Student: The target is a thioesterase from Francisellaceae. Where does the 67-residue minibinder sit on it?

Target sequence: MMDQLKYFIYETKVLPKHIDPNNHLNNIVYLQWMQDIAIAHVKANGVFDVTEKYGLTWFAKKHTIEYLAQGFLGDDIIVVTWVESISKISTFRKYHIYRKSDKKLLCKADTLWVMVNAQKGRPAKIPTELVEIFDKYNDFEIDDVAKLI

Starting binder: GNPFELTPADREEMSRQIEELLGLPPEYVKLTFVTEKDEDGNDILKAVVREISADAPEEALRANPLR

Here is the predicted structure of the unmutated complex.
Amino acid sequence: MMDQLKYFIYETKVLPKHIDPNNHLNNIVYLQWMQDIAIAHVKANGVFDVTEKYGLTWFAKKHTIEYLAQGFLGDDIIVVTWVESISKISTFRKYHIYRKSDKKLLCKADTLWVMVNAQKGRPAKIPTELVEIFDKYNDFEIDDVAKLI
Amino acid sequence: GNPFELTPADREEMSRQIEELLGLPPEYVKLTFVTEKDEDGNDILKAVVREISADAPEEALRANPLR
Repeated sequence: MMDQLKYFIYETKVLPKHIDPNNHLNNIVYLQWMQDIAIAHVKANGVFDVTEKYGLTWFAKKHTIEYLAQGFLGDDIIVVTWVESISKISTFRKYHIYRKSDKKLLCKADTLWVMVNAQKGRPAKIPTELVEIFDKYNDFEIDDVAKLI
Repeated sequence: GNPFELTPADREEMSRQIEELLGLPPEYVKLTFVTEKDEDGNDILKAVVREISADAPEEALRANPLR
């Protein structure tokens, strides 16, 4: 239970709509998956509801995406995400994306998520209630994320 | 060799797709592509997508998928 709330995992599949003209998994699809899983994670662990309670939202200031190997039509995909660290106004979220059949790491990425006022867009301090949620879920660490899959 | 070879045209199209995904005008987004070597000498492709406004602009707030 607690490890699922720190390291969020979901499965998906490479579909025809995800394939570029060269018959490879389109590089933009990784960014789409990163956004989807980050949303799913914060909804599952209570971060989203608390954020909305304070009139705040998260804004992706920077994505860094490392493409390590190609994906192909029909590959089963495992996406793992977690918050690596937290500052006064931001979280640093990491992603590992694997092909299930051979556990090949296809992509590593991170996002700098900045807390902002939902109406005005100015950076805002992360409320103590949210910091406590992140601290509760970051009380253990796994040395190799691939062991989760 | 690098498993992700992008021509200049491929890079332009990927930039356009990312701008559409984010719902932001091009002037708010900086996209950089870098080919690097890992510690074993293999090529990896690195893409950096950065919102370049100092604050979250109104357009970005409206397009934000986390709403």

Tutor: It pairs a strand with the target's strand from K61 to Y67, and rests a helix against target I28, L31 and Q32. All structures and binding outcomes here are computed predictions, not measurements. Each design makes substitutions in the binder and is compared with the baseline, the best design so far.

Student: What does Q17W+K46V+A56Y do?

Tutor: Binder Q17 touches target I28, K46 meets target T64 and E66, and A56 lies against target F59 and G121. The design ranks far worse, with no reliable placement. Larger rings may crowd the interface, but no single substitution can be blamed.

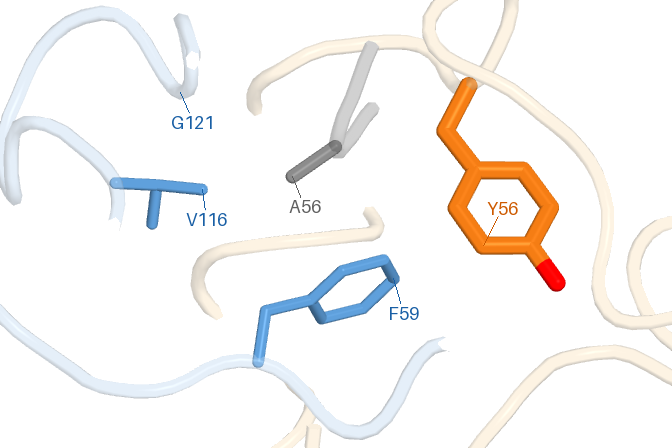
A56Y overlaid on the earlier pose near target F59, V116 and G121, with the old side chain gray, the new orange and target residues blue. Dashes in these pictures mark polar contacts in a single prediction; only those that persist from model to model count as bonds in the text.

Student: Binder V49 pairs with and leans on target H63. What about V49I?

Tutor: It is predicted to bind more tightly and becomes the baseline. Isoleucine keeps those contacts, and binder E51 adds a hydrogen bond to target K61. The larger branched side chain probably fills the space better while still suiting a strand.

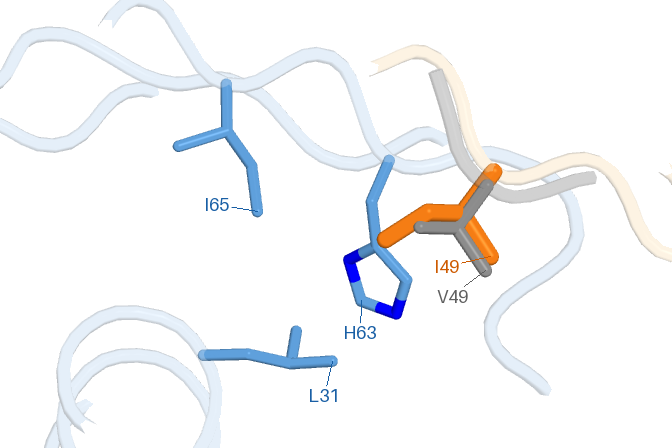
V49I beside target L31, H63 and I65.

Student: And I44K+L45G, where I44 touches target L68, and L45 both packs and pairs with target Y67?

Tutor: The pair ranks better and is kept. Binder K44 adds a salt bridge to target E66, G45 retains the backbone pairing, and binder F33 now meets Y67. The opposite charges may help, though neither substitution is isolated.

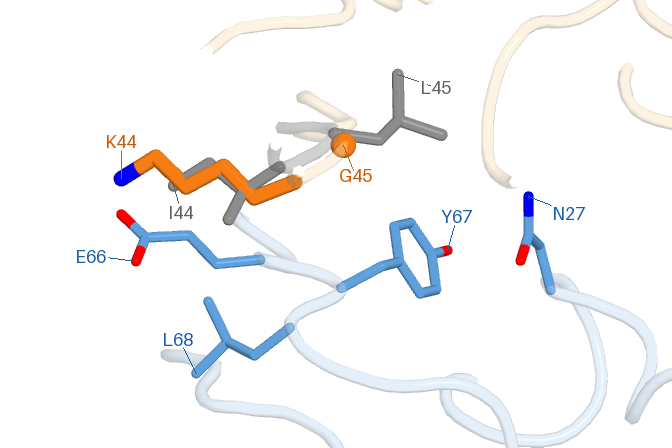
I44K+L45G near target N27, E66, Y67 and L68.

Student: Binder P65 sits in a loop without lasting target contact. How does P65S fare?

Tutor: It is predicted to be very damaging, and the binder finds no dependable pose. Contacts do not explain this; proline's rigidity may support the loop in this arrangement.

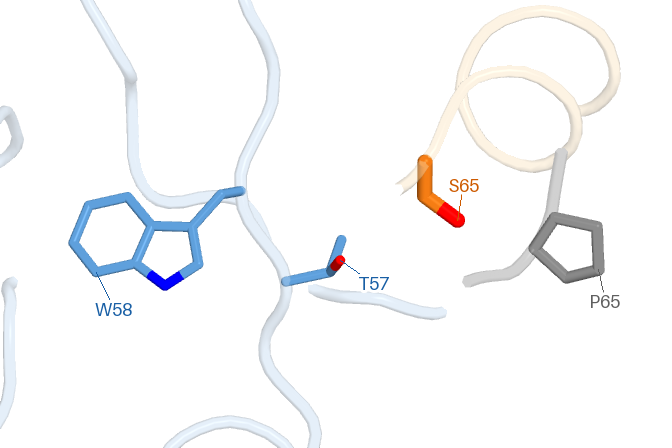
P65S overlaid on the earlier pose near target T57 and W58.

Student: What about K46I, at a strand position touching target T64?

Tutor: That ranks far worse. Binder I46 takes over the pairing with target Y67 from G45, and the salt bridge to target E66 disappears. A hydrophobic residue here may pull the strand out of alignment.

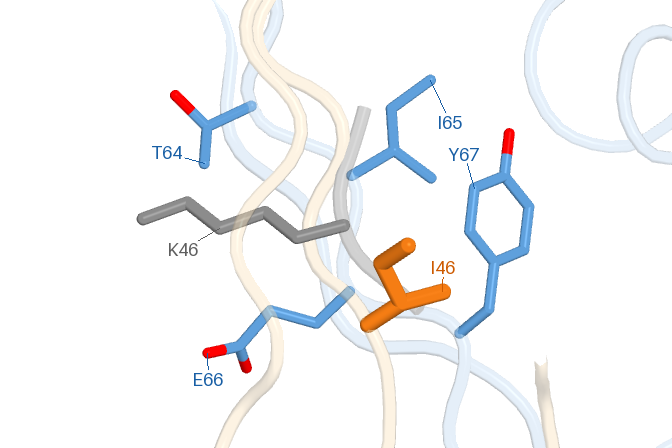
K46I alongside target T64, I65, E66 and Y67.

Student: Binder R50 lies against target K62, also positive, while P65 has no regular partner. What happens with R50I+P65S?

Tutor: It is predicted to be tolerated, ranking about level, so the baseline stays. The pose shifts: binder I50 pairs with target H63, and S65 touches target T57. Since P65S alone ranks far worse, R50I appears to compensate, perhaps by replacing charge repulsion with packing.

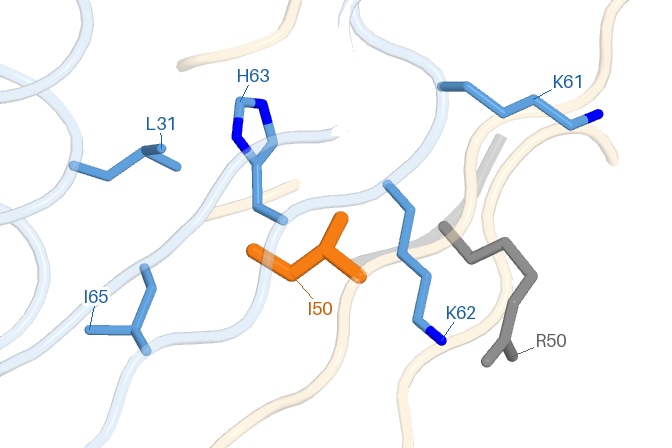
R50I among target L31, K62, H63 and I65.

Student: And R50M, replacing that same neighbor of target K62?

Tutor: It is computed to be strongly unfavorable. Methionine reaches target L31, H63 and I65 in a shifted pose, while binder G45 and A47 lose their backbone pairing. Removing the charge is evidently insufficient; flexible methionine may brace a strand less well than isoleucine.

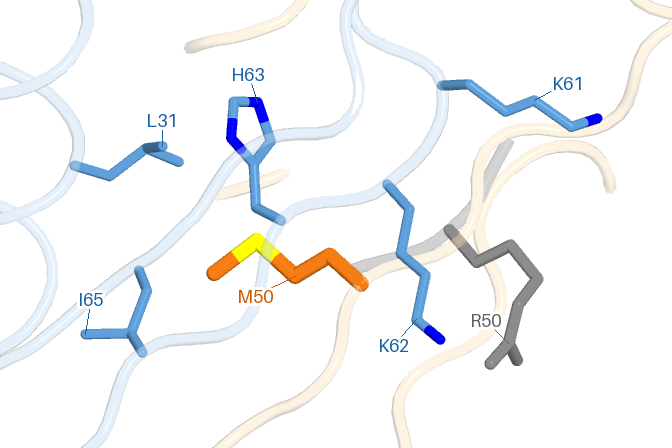
R50M among target L31, K62, H63 and I65.

Student: Binder A56 rests on target F59 from a loop. What does A56P do?

Tutor: The design is predicted to bind much more weakly. Proline still touches F59, but the binder moves and its F4 leaves target Y67, L68 and A69. Proline's restricted backbone may redirect the loop.

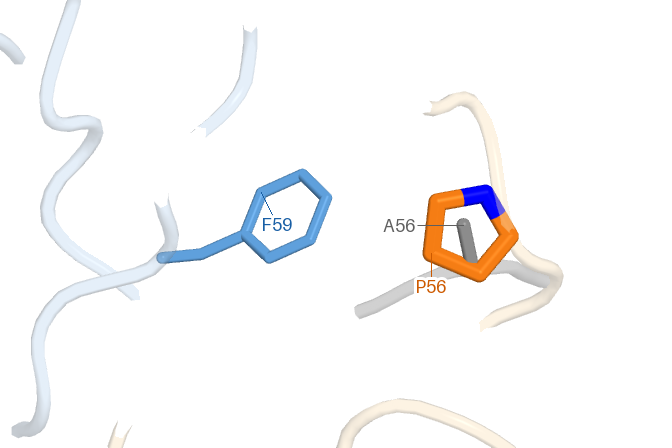
A56P next to target F59.

Student: How about Q17H+P57I? Q17 contacts target I28, and P57 only grazes target F59.

Tutor: It is inferior by the score. Histidine keeps the I28 contact and isoleucine settles against F59, but binder E51 loses a hydrogen bond to target K61. That loss may matter, and either substitution could be responsible.

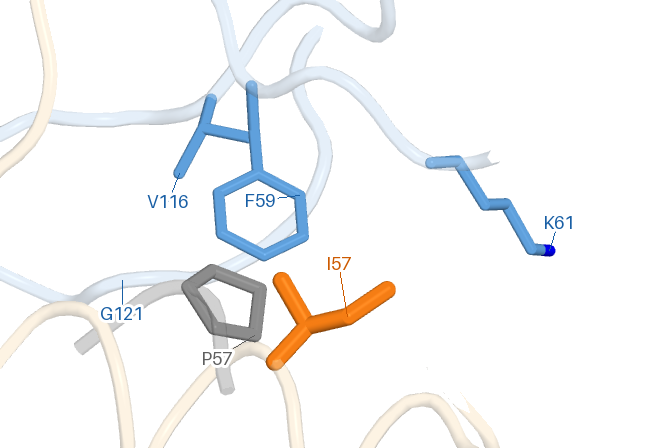
P57I near target F59, K61, V116 and G121.

Student: What if Q17G removes the side chain lying on target I28?

Tutor: That ranks far worse, leaving no trustworthy pose. Glycine offers nothing to pack and tends to destabilize helices, and both effects plausibly contribute.

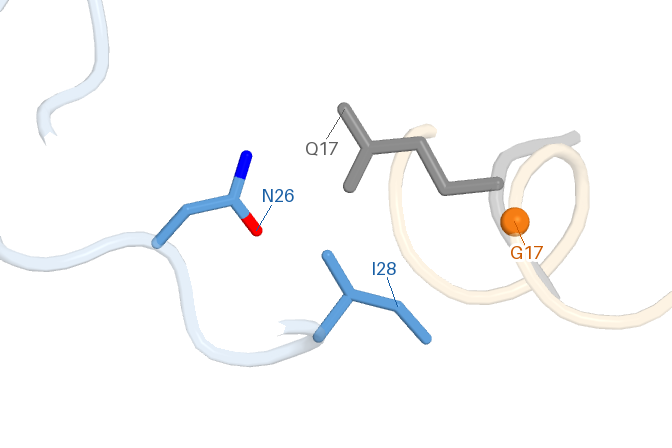
Q17G near target N26 and I28.

Student: And I49S, at the strand residue paired with target H63?

Tutor: Much weaker binding is predicted, and the placement becomes uncertain. Isoleucine outranks valine here and small, polar serine falls far behind, suggesting a need for hydrophobic bulk and a strand-friendly shape.

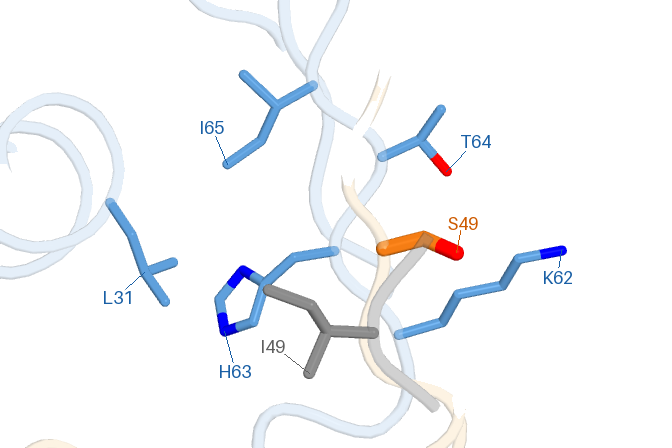
I49S facing target L31 and K62 through I65.

Student: What comes of L21T+G45Y+E51Q?

Tutor: Binder L21 covers target I28, L31 and Q32, G45 pairs with target Y67, and E51 meets target F59 and K61. The combination ranks worse. Threonine gains a hydrogen bond to target Q35 but leaves I28, while the other substituted positions keep their contacts. Reduced helix packing is a possible cause, though binder F33 also loses Y67.

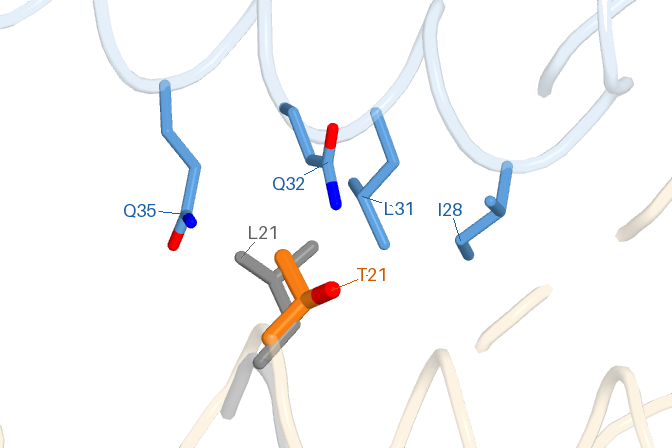
L21T beside target I28, L31, Q32 and Q35.

Student: Binder A47 bonds through its backbone to target I65. How does A47V do?

Tutor: It is far inferior by the score. Valine keeps the bond and reaches target Y67, but binder F33 loses that ring and E51 loses a hydrogen bond to target K61. The extra bulk may displace neighboring packing.

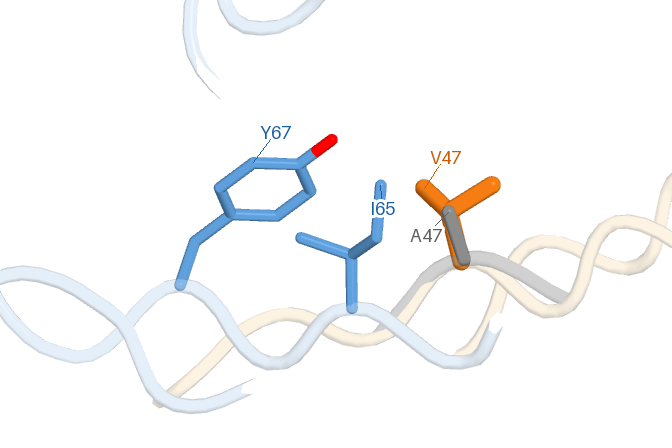
A47V beside target I65 and Y67.

Student: What about P57W, where proline just brushes target F59?

Tutor: The ranking is essentially unchanged, and the baseline stays. Tryptophan reaches target V114 and P123, while binder E51 loses a hydrogen bond to target K61. Gain and loss may cancel.

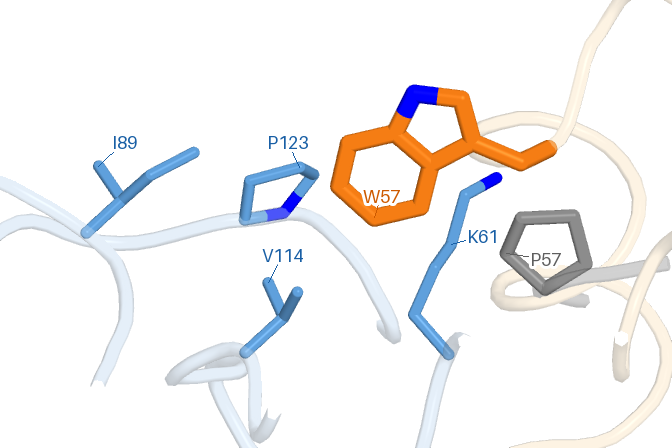
P57W near target K61, I89, V114 and P123, with the old binder overlaid on the new pose.

Student: And G45L+R50I+P65S? G45 pairs with target Y67, R50 adjoins target K62, and P65 lacks a steady contact.

Tutor: This is predicted to be advantageous and becomes the baseline. The strand slips along: binder K46 now pairs with target Y67, and I50 with target H63. Binder L45 and M14 pack against Y67, L22 reaches target L31, and S65 touches target T57, although K44 loses its salt bridge. Because R50I+P65S alone ranks level, G45L supplies the improvement in this setting, probably by covering the tyrosine ring.

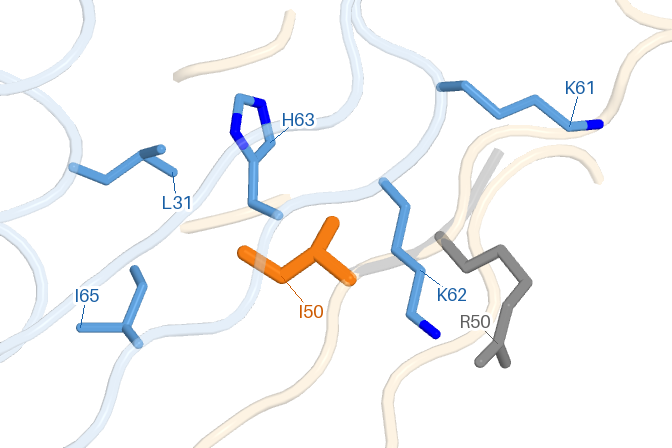
R50I near target L31, K61, K62, H63 and I65.

Student: The binder's terminal R67 skims target I39, K43 and F48. What does R67E do?

Tutor: It is computed to be about neutral and is not kept. Glutamate only brushes target K43, F48 and T57, so this position is probably too loosely engaged for charge to matter.

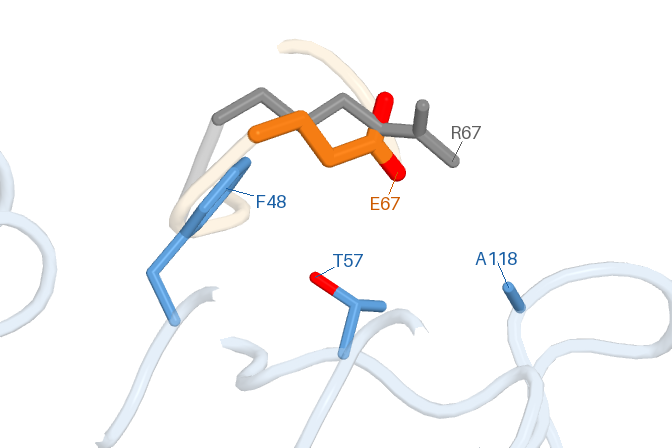
R67E near target F48, T57 and A118.

Student: The binder's own L31, in its first strand, has no persistent target contact. What about L31I?

Tutor: It ranks better and is carried forward. Isoleucine has no steady contact either, so the interface offers no explanation. Its preference for strands may stabilize the binder's fold.

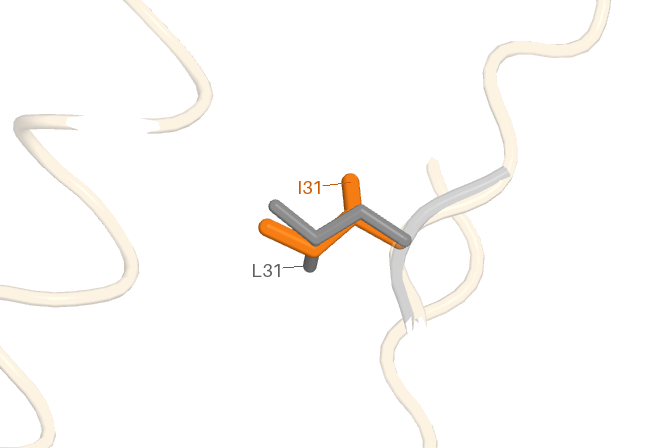
L31I in the binder, with no target residue close enough to draw.

Student: How does I52T+L66S fare?

Tutor: Binder I52 touches target F59 and A60 and pairs with K61, while binder L66 nestles among target A38, I39, V42, W58 and W113. The design is predicted to bind more weakly. Threonine adds hydrogen bonds to the target backbone, but serine packs only against W113, though it still pairs with W58. Emptying that hydrophobic pocket is a likely cost, but the substitutions are not separated.

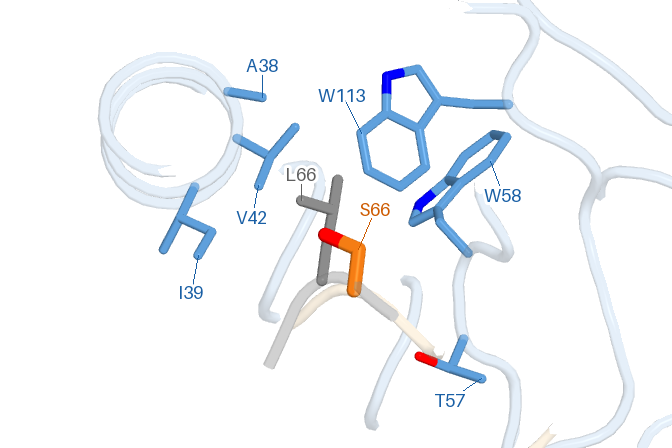
L66S among target A38, I39, V42, W58 and W113.

Student: Which design is best overall?

Tutor: The one carrying L31I+I44K+V49I+R50I+P65S, with position 45 back to leucine. It ranks far better than the start, and its interface is predicted with confidence.

Final binder: GNPFELTPADREEMSRQIEELLGLPPEYVKITFVTEKDEDGNDKLKAVIIEISADAPEEALRANSLR

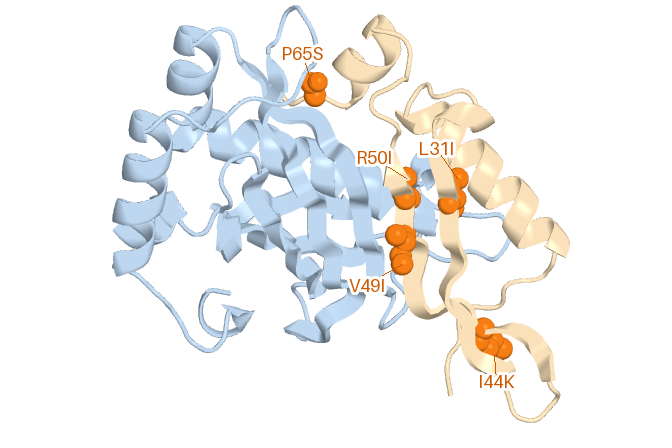
The final complex, with the target pale blue, the binder pale orange and side chains that differ from the start as orange spheres.

Student: So what does this target want from a binder?

Tutor: The predictions favor a paired strand, with binder positions 46, 48, 50 and 52 bonding to the backbone of target Y67, I65, H63 and K61. They favor branched hydrophobic residues at 49 and 50, with I50 accompanied by L45 and S65, and isoleucine at binder position 31, away from the interface.

Around that strand, the binder's aromatic F4 covers target Y67 through Q70. Its M14, Q17, I18, L21 and L22 present a mostly nonpolar helix face to the patch around target I28 and L31, and its L66 fills the pocket by target W58 and W113.

The predictions disfavor glycine at 17, serine at 49, proline at 56 and polar residues at 52 and 66 together. In the earlier strand alignment, they also disfavor K46I, A47V, R50M or P65S alone, so a side chain's value can depend on the substitutions that accompany it.